The target is the Halobacterial output domain-containing protein, or possibly one domain of it.

Target sequence: MTDRDETTTERSPDADEPARGDTFGVGVHVTETELRFVVNVPSDIDSGWTDPDEFQRLVERATWERLDQEQVLRTIATHNPVDETVFLGRITLTPDGTVVAHDLREPVFDAE

Starting nanobody, numbered sequentially rather than by an antibody scheme: EVQLVESGGGLVQAGGSLRLSCAASGSILSLFNTGWYRQAPGKQRVVVASITYKGKITYSNSVKGRFTISRDNAKNTVYLQMNSLKPEDTAVYYCWLKGLLSGDYWGQGTQVTVSS

Modelled complex:
């Protein structure tokens, strides 16, 4: 019998409403021979992501749809030292690849 | 379109020196990993020296201390200075570029012949 009820807080029928997704940080890591796109995955992901390689690809694709990839990567290759990760911002996606929000920026380098 | 033109090969006596050049057009050389490979008759093409887009230089053990790779970004050219040449250095030398966003490019090759 155990009735742990109530706390009914529902699961409400529509609690998962719109705009649901997870927010990823995105950046480029500089190595001696290449530039790597990196995704910072939040520890509290709770969307229905089932394939880690797929979300990496979706996040990267969505990022480059919003930034000029060639310009960003040439700037980083020219100015940033090996082992640095250049932060490009954050992007919020649902598992089907829909971008809900983003705050992405071109890298800015200043020698000061 | 990236094009590479090697020059500087030729015939030289053992103990001599040669300087190979590889001029690139159609792209900015400093944004590539670049290097020199060689292929002796009947053998596979192997790396001789490389310099990464960040400037790290690596040599094969057989040429270390005798060959020096360098790059002049203003002239868009990579060089291989070859000193203390040995008959075993006889080969066709190829310039090689590997892009950060695209594939590899190869020069046509320049012959180096070291007589004993």
């Amino acid at each position: 019998m155990t009735d742990r009820d109530e706390t009914t807080t529902e699961r409400s029928p529509d609690a998962d409403e719109p705009a649901r997704g997870d927010t990823f940080g995105v950046g480029v890591h500089v190595t001696e021979t290449e530039l790597r796109f990196v995704v910072n995955v939040p520890s509290d992901i709770d969307s229905g992501w089932t394939d880690p390689d797929e979300f990496q690809r979706l996040v990267e694709r969505a990022t480059w749809e919003r930034l000029d990839q060639e310009q960003v990567l040439r700037t980083i290759a020219t100015h940033n030292p090996v082992d640095e990760t250049v932060f490009l911002g954050r992007i919020t996606l649902t598992p089907d690849g829909t971008v809900v929000a983003h705050d992405l920026r071109e890298p800015v380098f200043d020698a000061e | 379109e990236v094009q590479l033109v090697e020059s500087g090969g030729g015939l030289v006596q053992a103990g001599g020196s040669l300087r190979l050049s590889c001029a690139a057009s159609g792209s900015i050389l400093s944004l590539f990993n670049t290097g020199w490979y060689r292929q002796a008759p009947g053998k596979q093409r192997v790396v001789v020296a490389s310099i990464t887009y960040k400037g790290k230089i690596t040599y094969s053990n057989s040429v270390k201390g005798r060959f020096t790779i360098s790059r002049d970004n203003a002239k868009n050219t990579v060089y291989l200075q070859m000193n203390s040449l040995k008959p075993e250095d006889t080969a066709v030398y190829y310039c090689w570029l590997k892009g950060l966003l695209s594939g590899d490019y190869w020069g046509q090759g320049t012959q180096v012949t070291v007589s004993s």

Nothing here is measured in a lab: every structure is predicted, and every outcome reflects how a computer model rates the interface.

Round 1: what does K54N do? The binder's K54, in CDR2, only grazes the target's loop residues T31, E32, N80 and V82. Asparagine is shorter and uncharged.

Result: predicted binding is far weaker than for the starting design, which remains the incumbent, or best design so far. The model cannot place the variant with confidence. Such light contacts hardly explain the drop, though the lysine's positive charge may matter near the target's acidic E32.

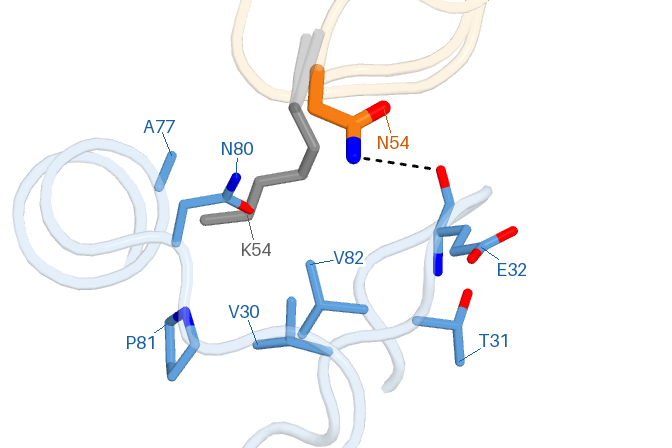
K54N near the target's T31, E32, N80 and V82, with the old side chain in gray, the new one in orange and target residues in blue. Dashes in these pictures mark polar contacts in a single prediction; the discussion ignores those that don't recur across predictions.

Round 2: how about K54I? This replaces the same lysine, at the fringe of those target loops, with a branched hydrophobic residue.

Result: the variant scores far below the incumbent and has no reliable docked position. Polar and greasy replacements fare alike, which suggests that the lysine's charge or reach is what they lack.

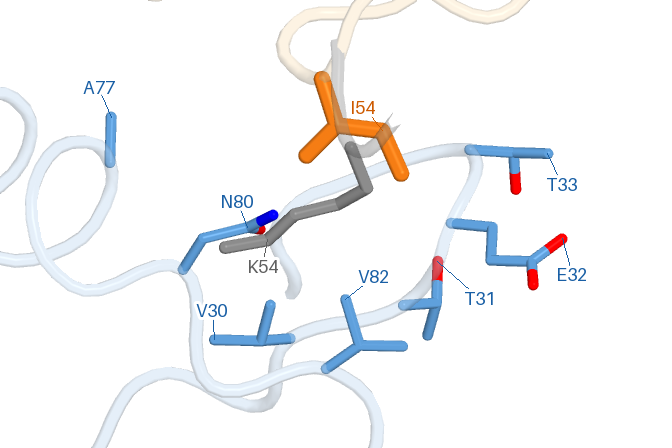
K54I beside the target's T31, E32, N80 and V82.

Round 3: what happens with L31Q, K54V and K56Y together? The binder's L31, in CDR1, rests against R74 on a target helix. In CDR2, K54 skims the target loops and K56 has no consistent partner.

Result: this is a much poorer predicted binder, with an uncertain binding mode, and it is dropped. Losing K54 could be enough, given the earlier rounds, but the mutations cannot be judged separately.

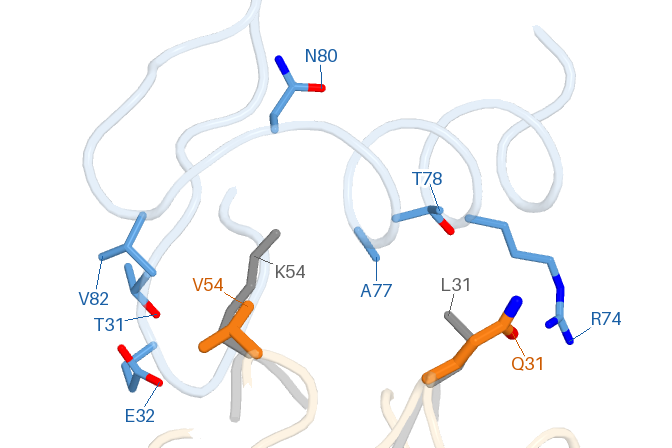
K54V and L31Q, with the target's E32, R74, A77 and N80.

Round 4: how does L100H fare? The binder's L100, in CDR3, lies against L35 on a target strand. Histidine offers a small, polar ring.

Result: predicted affinity is lower, so the leucine stays. H100 touches the target's L35 and L73 and hydrogen-bonds to the backbone of L35, while its main chain pairs with that of F37. The added contacts bring no gain, perhaps because a polar ring is a poor match for such hydrophobic neighbors.

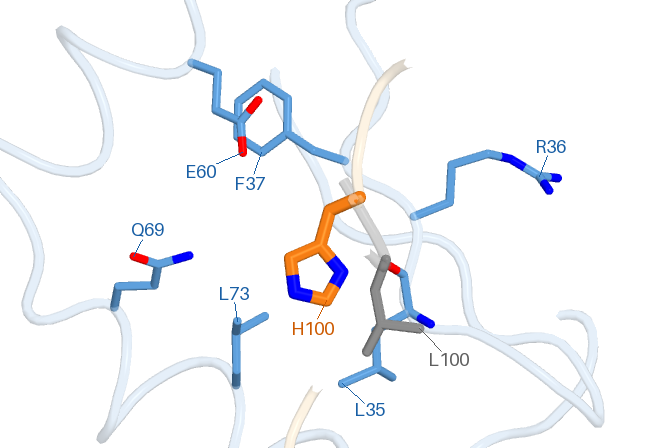
L100H among the target's L35, F37 and L73.

Round 5: what follows from Y53M? The binder's Y53, in CDR2, hydrogen-bonds to the backbone of the target's T31 and lies across T33, E34, L35 and A77. Methionine is flexible and has no ring.

Result: the mutant scores well below the incumbent, and the model finds no convincing way to dock it. Methionine probably cannot replace either the tyrosine's flat face or its hydrogen-bonding hydroxyl, so Y53 is kept.

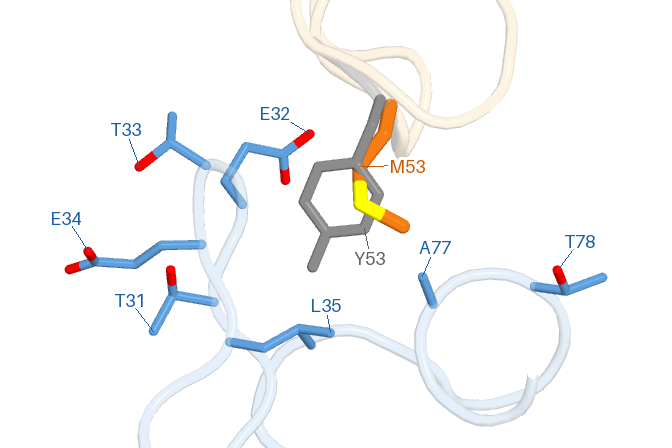
Y53M against the target's T31, T33, E34, L35 and A77.

Round 6: does G55M make a difference? The binder's G55, in CDR2, has no side chain and no lasting contact with the target.

Result: predicted binding is essentially unchanged, and the incumbent keeps its glycine. M55 finds no regular partner either, so the position seems to lie outside the interface.

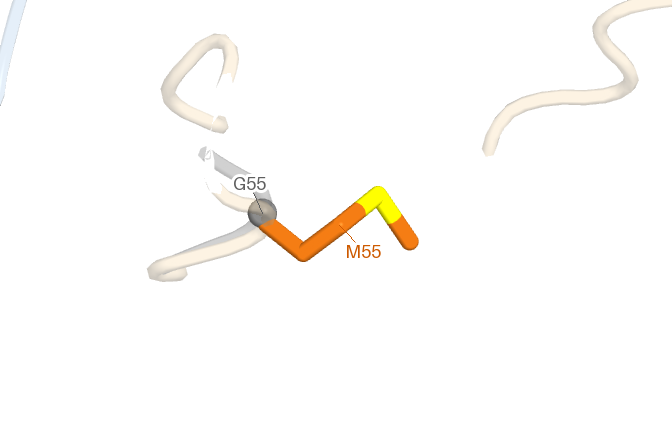
G55M, with no target residue near enough to draw.

Round 7: what about I28E? The binder's I28, in CDR1, just brushes the target's R74. Glutamate puts a negative charge there.

Result: the two designs score about level, and I28 stays. E28 forms a salt bridge with R74, but also sits against the target's E70, with which it makes a backbone hydrogen bond. Repulsion between the two glutamates may cancel what the new bonds contribute.

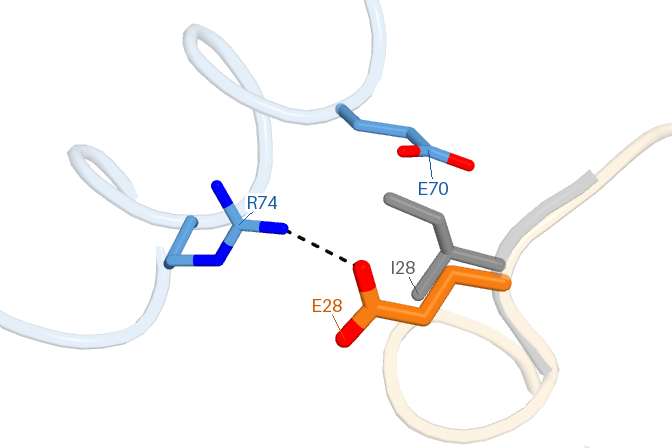
I28E next to the target's E70 and R74.

Round 8: what does S102N do? The binder's S102, in CDR3, makes no persistent contact with the target. Asparagine is somewhat larger and still polar.

Result: predicted affinity is higher, and S102N joins the incumbent. N102 has no steady partner of its own, but the neighboring L101 now leans on R57 in a target helix. The benefit may be indirect, through the way CDR3 settles.

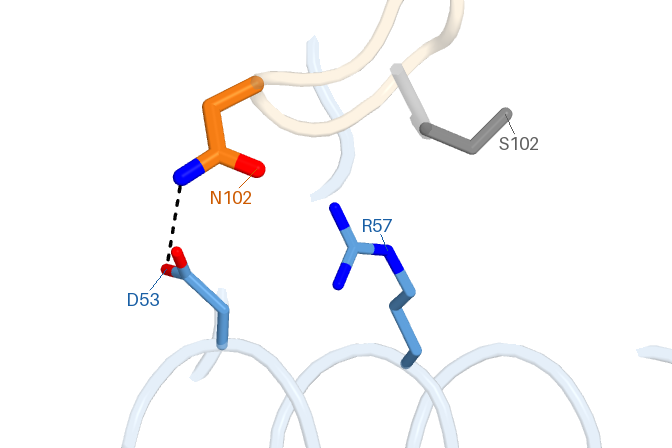
S102N near the target's D53 and R57.

Round 9: how does L101Y compare? In the new incumbent, the binder's L101 nestles between the target's strand residue F37 and helix residues Q56, R57 and E60.

Result: the tyrosine version is a far poorer predicted binder and is set aside. Y101 still meets the helix but loses F37. The likely reason is shape: a compact leucine can tuck in between strand and helix where a long, rigid ring cannot.

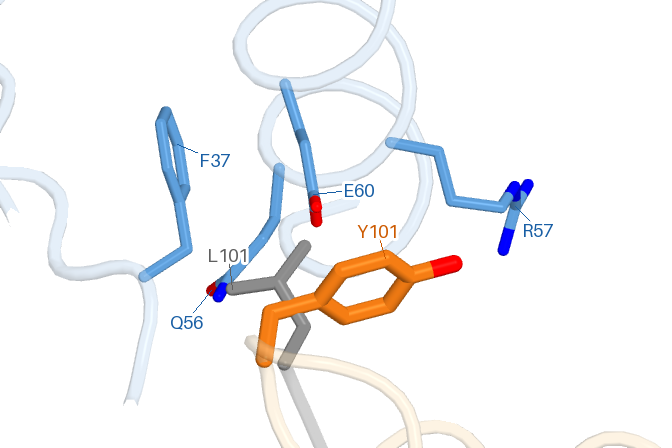
L101Y with the target's F37, Q56, R57 and E60.

Round 10: what does K54N do now that N102 is present? In this incumbent, the binder's K54 forms a salt bridge with the target's E32 and a hydrogen bond with N80.

Result: predicted binding is weaker, so lysine remains. N54 trades both interactions for a hydrogen bond to the backbone of E32. This supports the idea that the site suits a long, positively charged side chain, which none of the replacements provides.

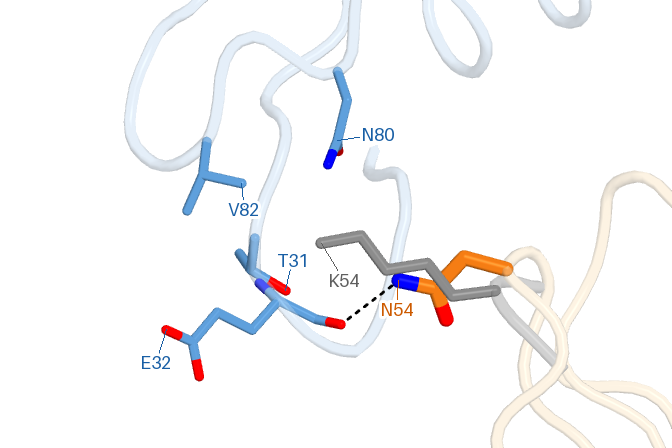
K54N alongside the target's E32 and N80.

Round 11: what comes of L100F? The binder's L100 now contacts the target's L35, F37, W64 and L73, and shares a main-chain hydrogen bond with F37. Phenylalanine is bigger and still nonpolar.

Result: the variant scores above the incumbent and takes its place. F100 keeps those packing partners and adds R36 and E60, though the main-chain bond goes. Nearby, the binder's L101 gains a backbone hydrogen bond with the target's E60, and N102 settles against R57 and bonds to its backbone. The salt bridge from K54 to E32 drops out. A large ring probably fills this hydrophobic pocket better than leucine, without histidine's polarity.

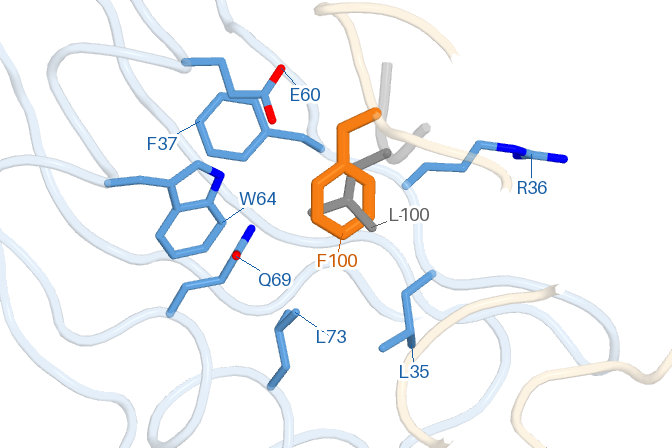
L100F amid the target's L35, R36, F37, E60, W64 and L73.

Round 12: what is the effect of Y53W? The binder's Y53 still covers the target's T33, E34, L35 and A77 and hydrogen-bonds to the backbone of T31. Tryptophan is a broader aromatic residue.

Result: predicted affinity is much lower, and the incumbent stands. W53 keeps the packing and extends it to the target's V30, but the bond to T31 is gone. In this setting, the extra surface apparently does not make up for it.

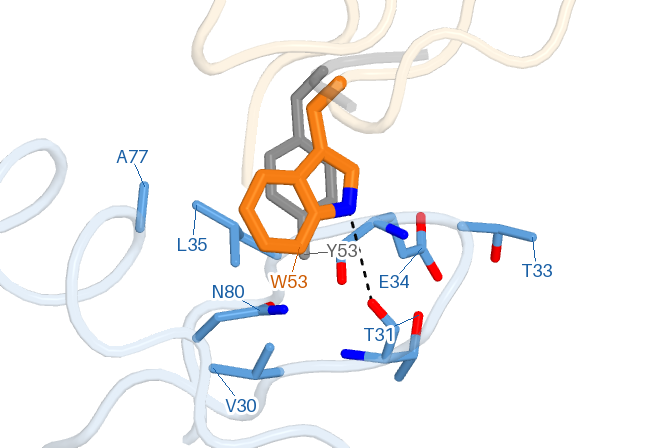
Y53W with the target's V30, T31, T33, E34, L35 and A77.

Round 13: what happens when Y53W comes with L31F and T52Q? The binder's L31 lies along the target helix at E70, L73 and R74. In CDR2, T52 scarcely reaches the target's T33, and Y53 holds its packing and its bond to T31.

Result: the triple mutant is a better predicted binder, and all three mutations are carried forward. F31 rests on the target's L73, R74 and A77, and Q52 presses against T33. W53 has the same broad footprint as before, but now also hydrogen-bonds to the backbone of T31. Since Y53W alone scores so poorly, one or both companions may help seat the tryptophan, although we cannot tell which.

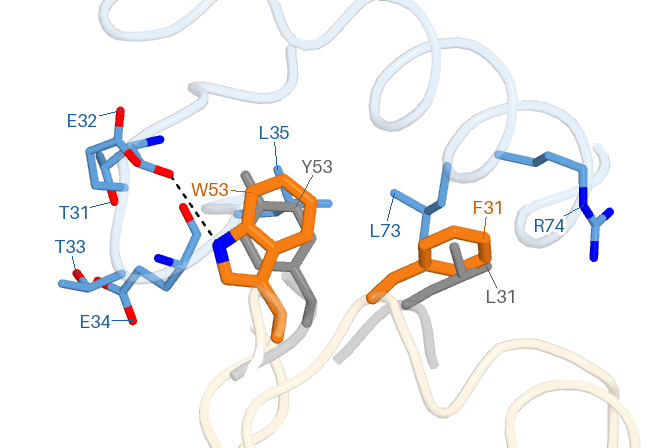
Y53W and L31F, with the target's T31, T33, L35, L73 and R74.

Round 14: how does F100I fare? The binder's F100 spans the target's L35, R36, F37, E60, W64 and L73. Isoleucine is hydrophobic too, but smaller and branched near the backbone.

Result: predicted binding is much weaker, so F100 stays. I100 packs against only L35 and L73, despite forming main-chain hydrogen bonds with L35 and F37. The binder's S27 gains a hydrogen bond to the target's E70, but F32 loses L73, W53 loses V30, and K98 loses its salt bridge with E34. An underfilled pocket seems to disturb all three binding loops.

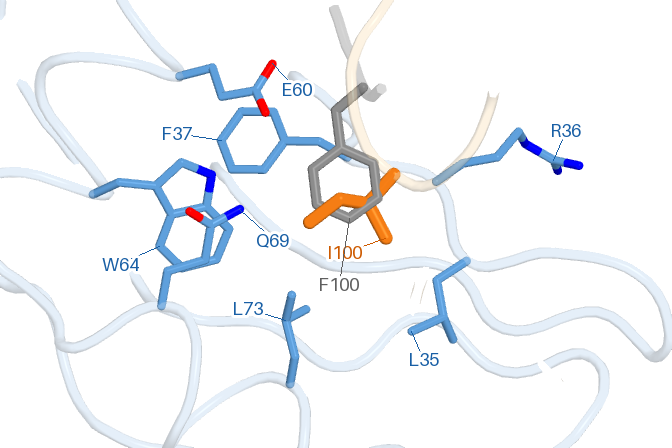
F100I among the target's L35, F37, E60, W64 and L73.

Round 15: what do F32N, F100N and L101T do together? The binder's F32, in CDR1, touches the target's L73, and F100 occupies the pocket. L101 contacts the target's F37, Q56 and E60, with a backbone hydrogen bond to E60. Each becomes smaller and more polar.

Result: the variant scores far below the incumbent, cannot be docked with any certainty, and is discarded. Removing so much hydrophobic surface is the likely cause, though each mutation's share is unknown.

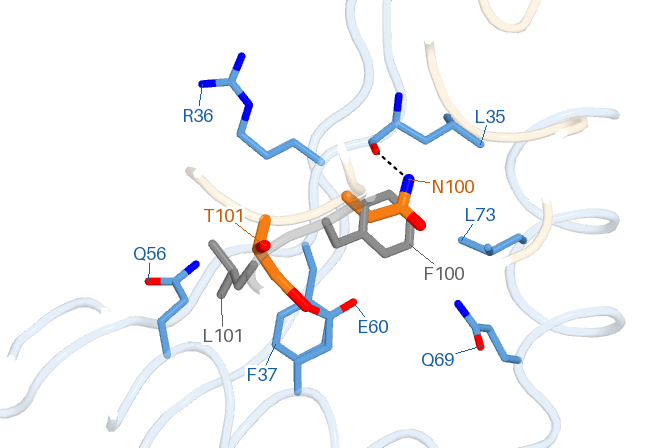
F100N and L101T, with the target's L35, F37, Q56, E60 and L73.

Round 16: what about S27F? The binder's S27, in CDR1, makes only glancing contact with the target's E70 and R74. Phenylalanine adds bulk and removes the hydroxyl.

Result: predicted affinity falls far below the incumbent's, and serine is kept. F27 finds no stable partner. Elsewhere, the binder's F31 picks up the target's L35 and F100 gains a main-chain bond with F37, while F32 loses L73, W53 loses T33 and F100 loses W64. The mutation may reshape CDR1 and shift the whole binder.

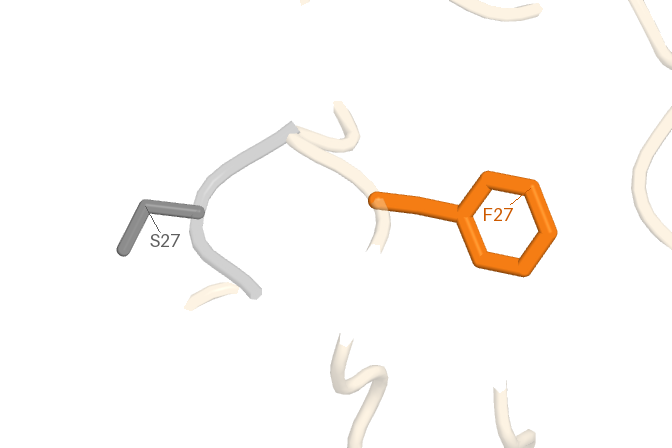
S27F, with no target residue close enough to show.

Round 17: how does S27A compare? The same serine, on the margin of the target's E70 and R74, loses only its hydroxyl.

Result: this is a poorer predicted binder, by a smaller margin than S27F, and the incumbent is unchanged. A27 has no consistent target contact. The binder's F31 gains the target's L35 and E70 but leaves A77, and F100 again bonds to the F37 backbone. F32 loses L73, and W53 loses V30. Bulk alone therefore cannot explain both rounds; the serine's hydroxyl may help hold CDR1 in shape.

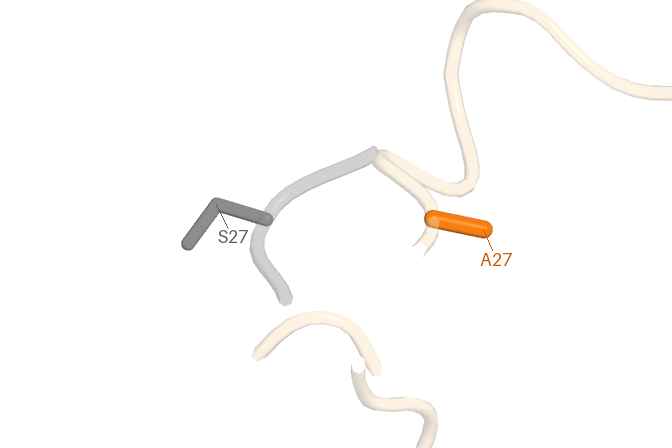
S27A, with no target residue within drawing range.

The best design overall is the one from round 13, carrying L31F, T52Q, Y53W, L100F and S102N. It scores far above the starting nanobody, and its interface is predicted with confidence.

Final sequence: EVQLVESGGGLVQAGGSLRLSCAASGSILSFFNTGWYRQAPGKQRVVVASIQWKGKITYSNSVKGRFTISRDNAKNTVYLQMNSLKPEDTAVYYCWLKGFLNGDYWGQGTQVTVSS

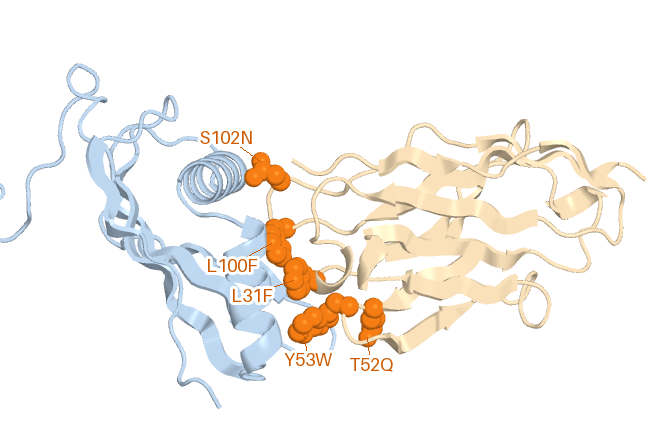
The final complex, with the target in pale blue, the binder in pale orange and the side chains that differ from the start as orange spheres.

So what does this target want from a binder? In CDR3, the predictions favor a large, nonpolar aromatic at position 100, filling the pocket lined by the target's L35, F37, W64 and L73. They prefer leucine to tyrosine at 101, against the target's F37, and asparagine to serine at 102, which in the final model hydrogen-bonds with the target's R57, E60 and R61. The binder's K98 adds a salt bridge to the target's E34.

In CDR2, they favor an aromatic at 53 that both covers the target's T33 to L35 and bonds to the backbone of T31. That can be tyrosine, or tryptophan when F31 and Q52 accompany it. Position 54 does best as lysine, paired in the final model with the target's E32 and N80. In CDR1, the favored design lays F31 and F32 against the target helix around L73, bonds N33 to the backbone of the target's T33, and keeps serine at 27.

The predictions argue against small or polar side chains at binder position 100, losing the ring at 53 or the charge at 54, and nonpolar replacements at 27. Methionine at 55 and glutamate at 28 bring no predicted gain. Extra hydrogen bonds alone are a poor guide here, since several lower-scoring variants make them while the better designs keep the hydrophobic pocket filled.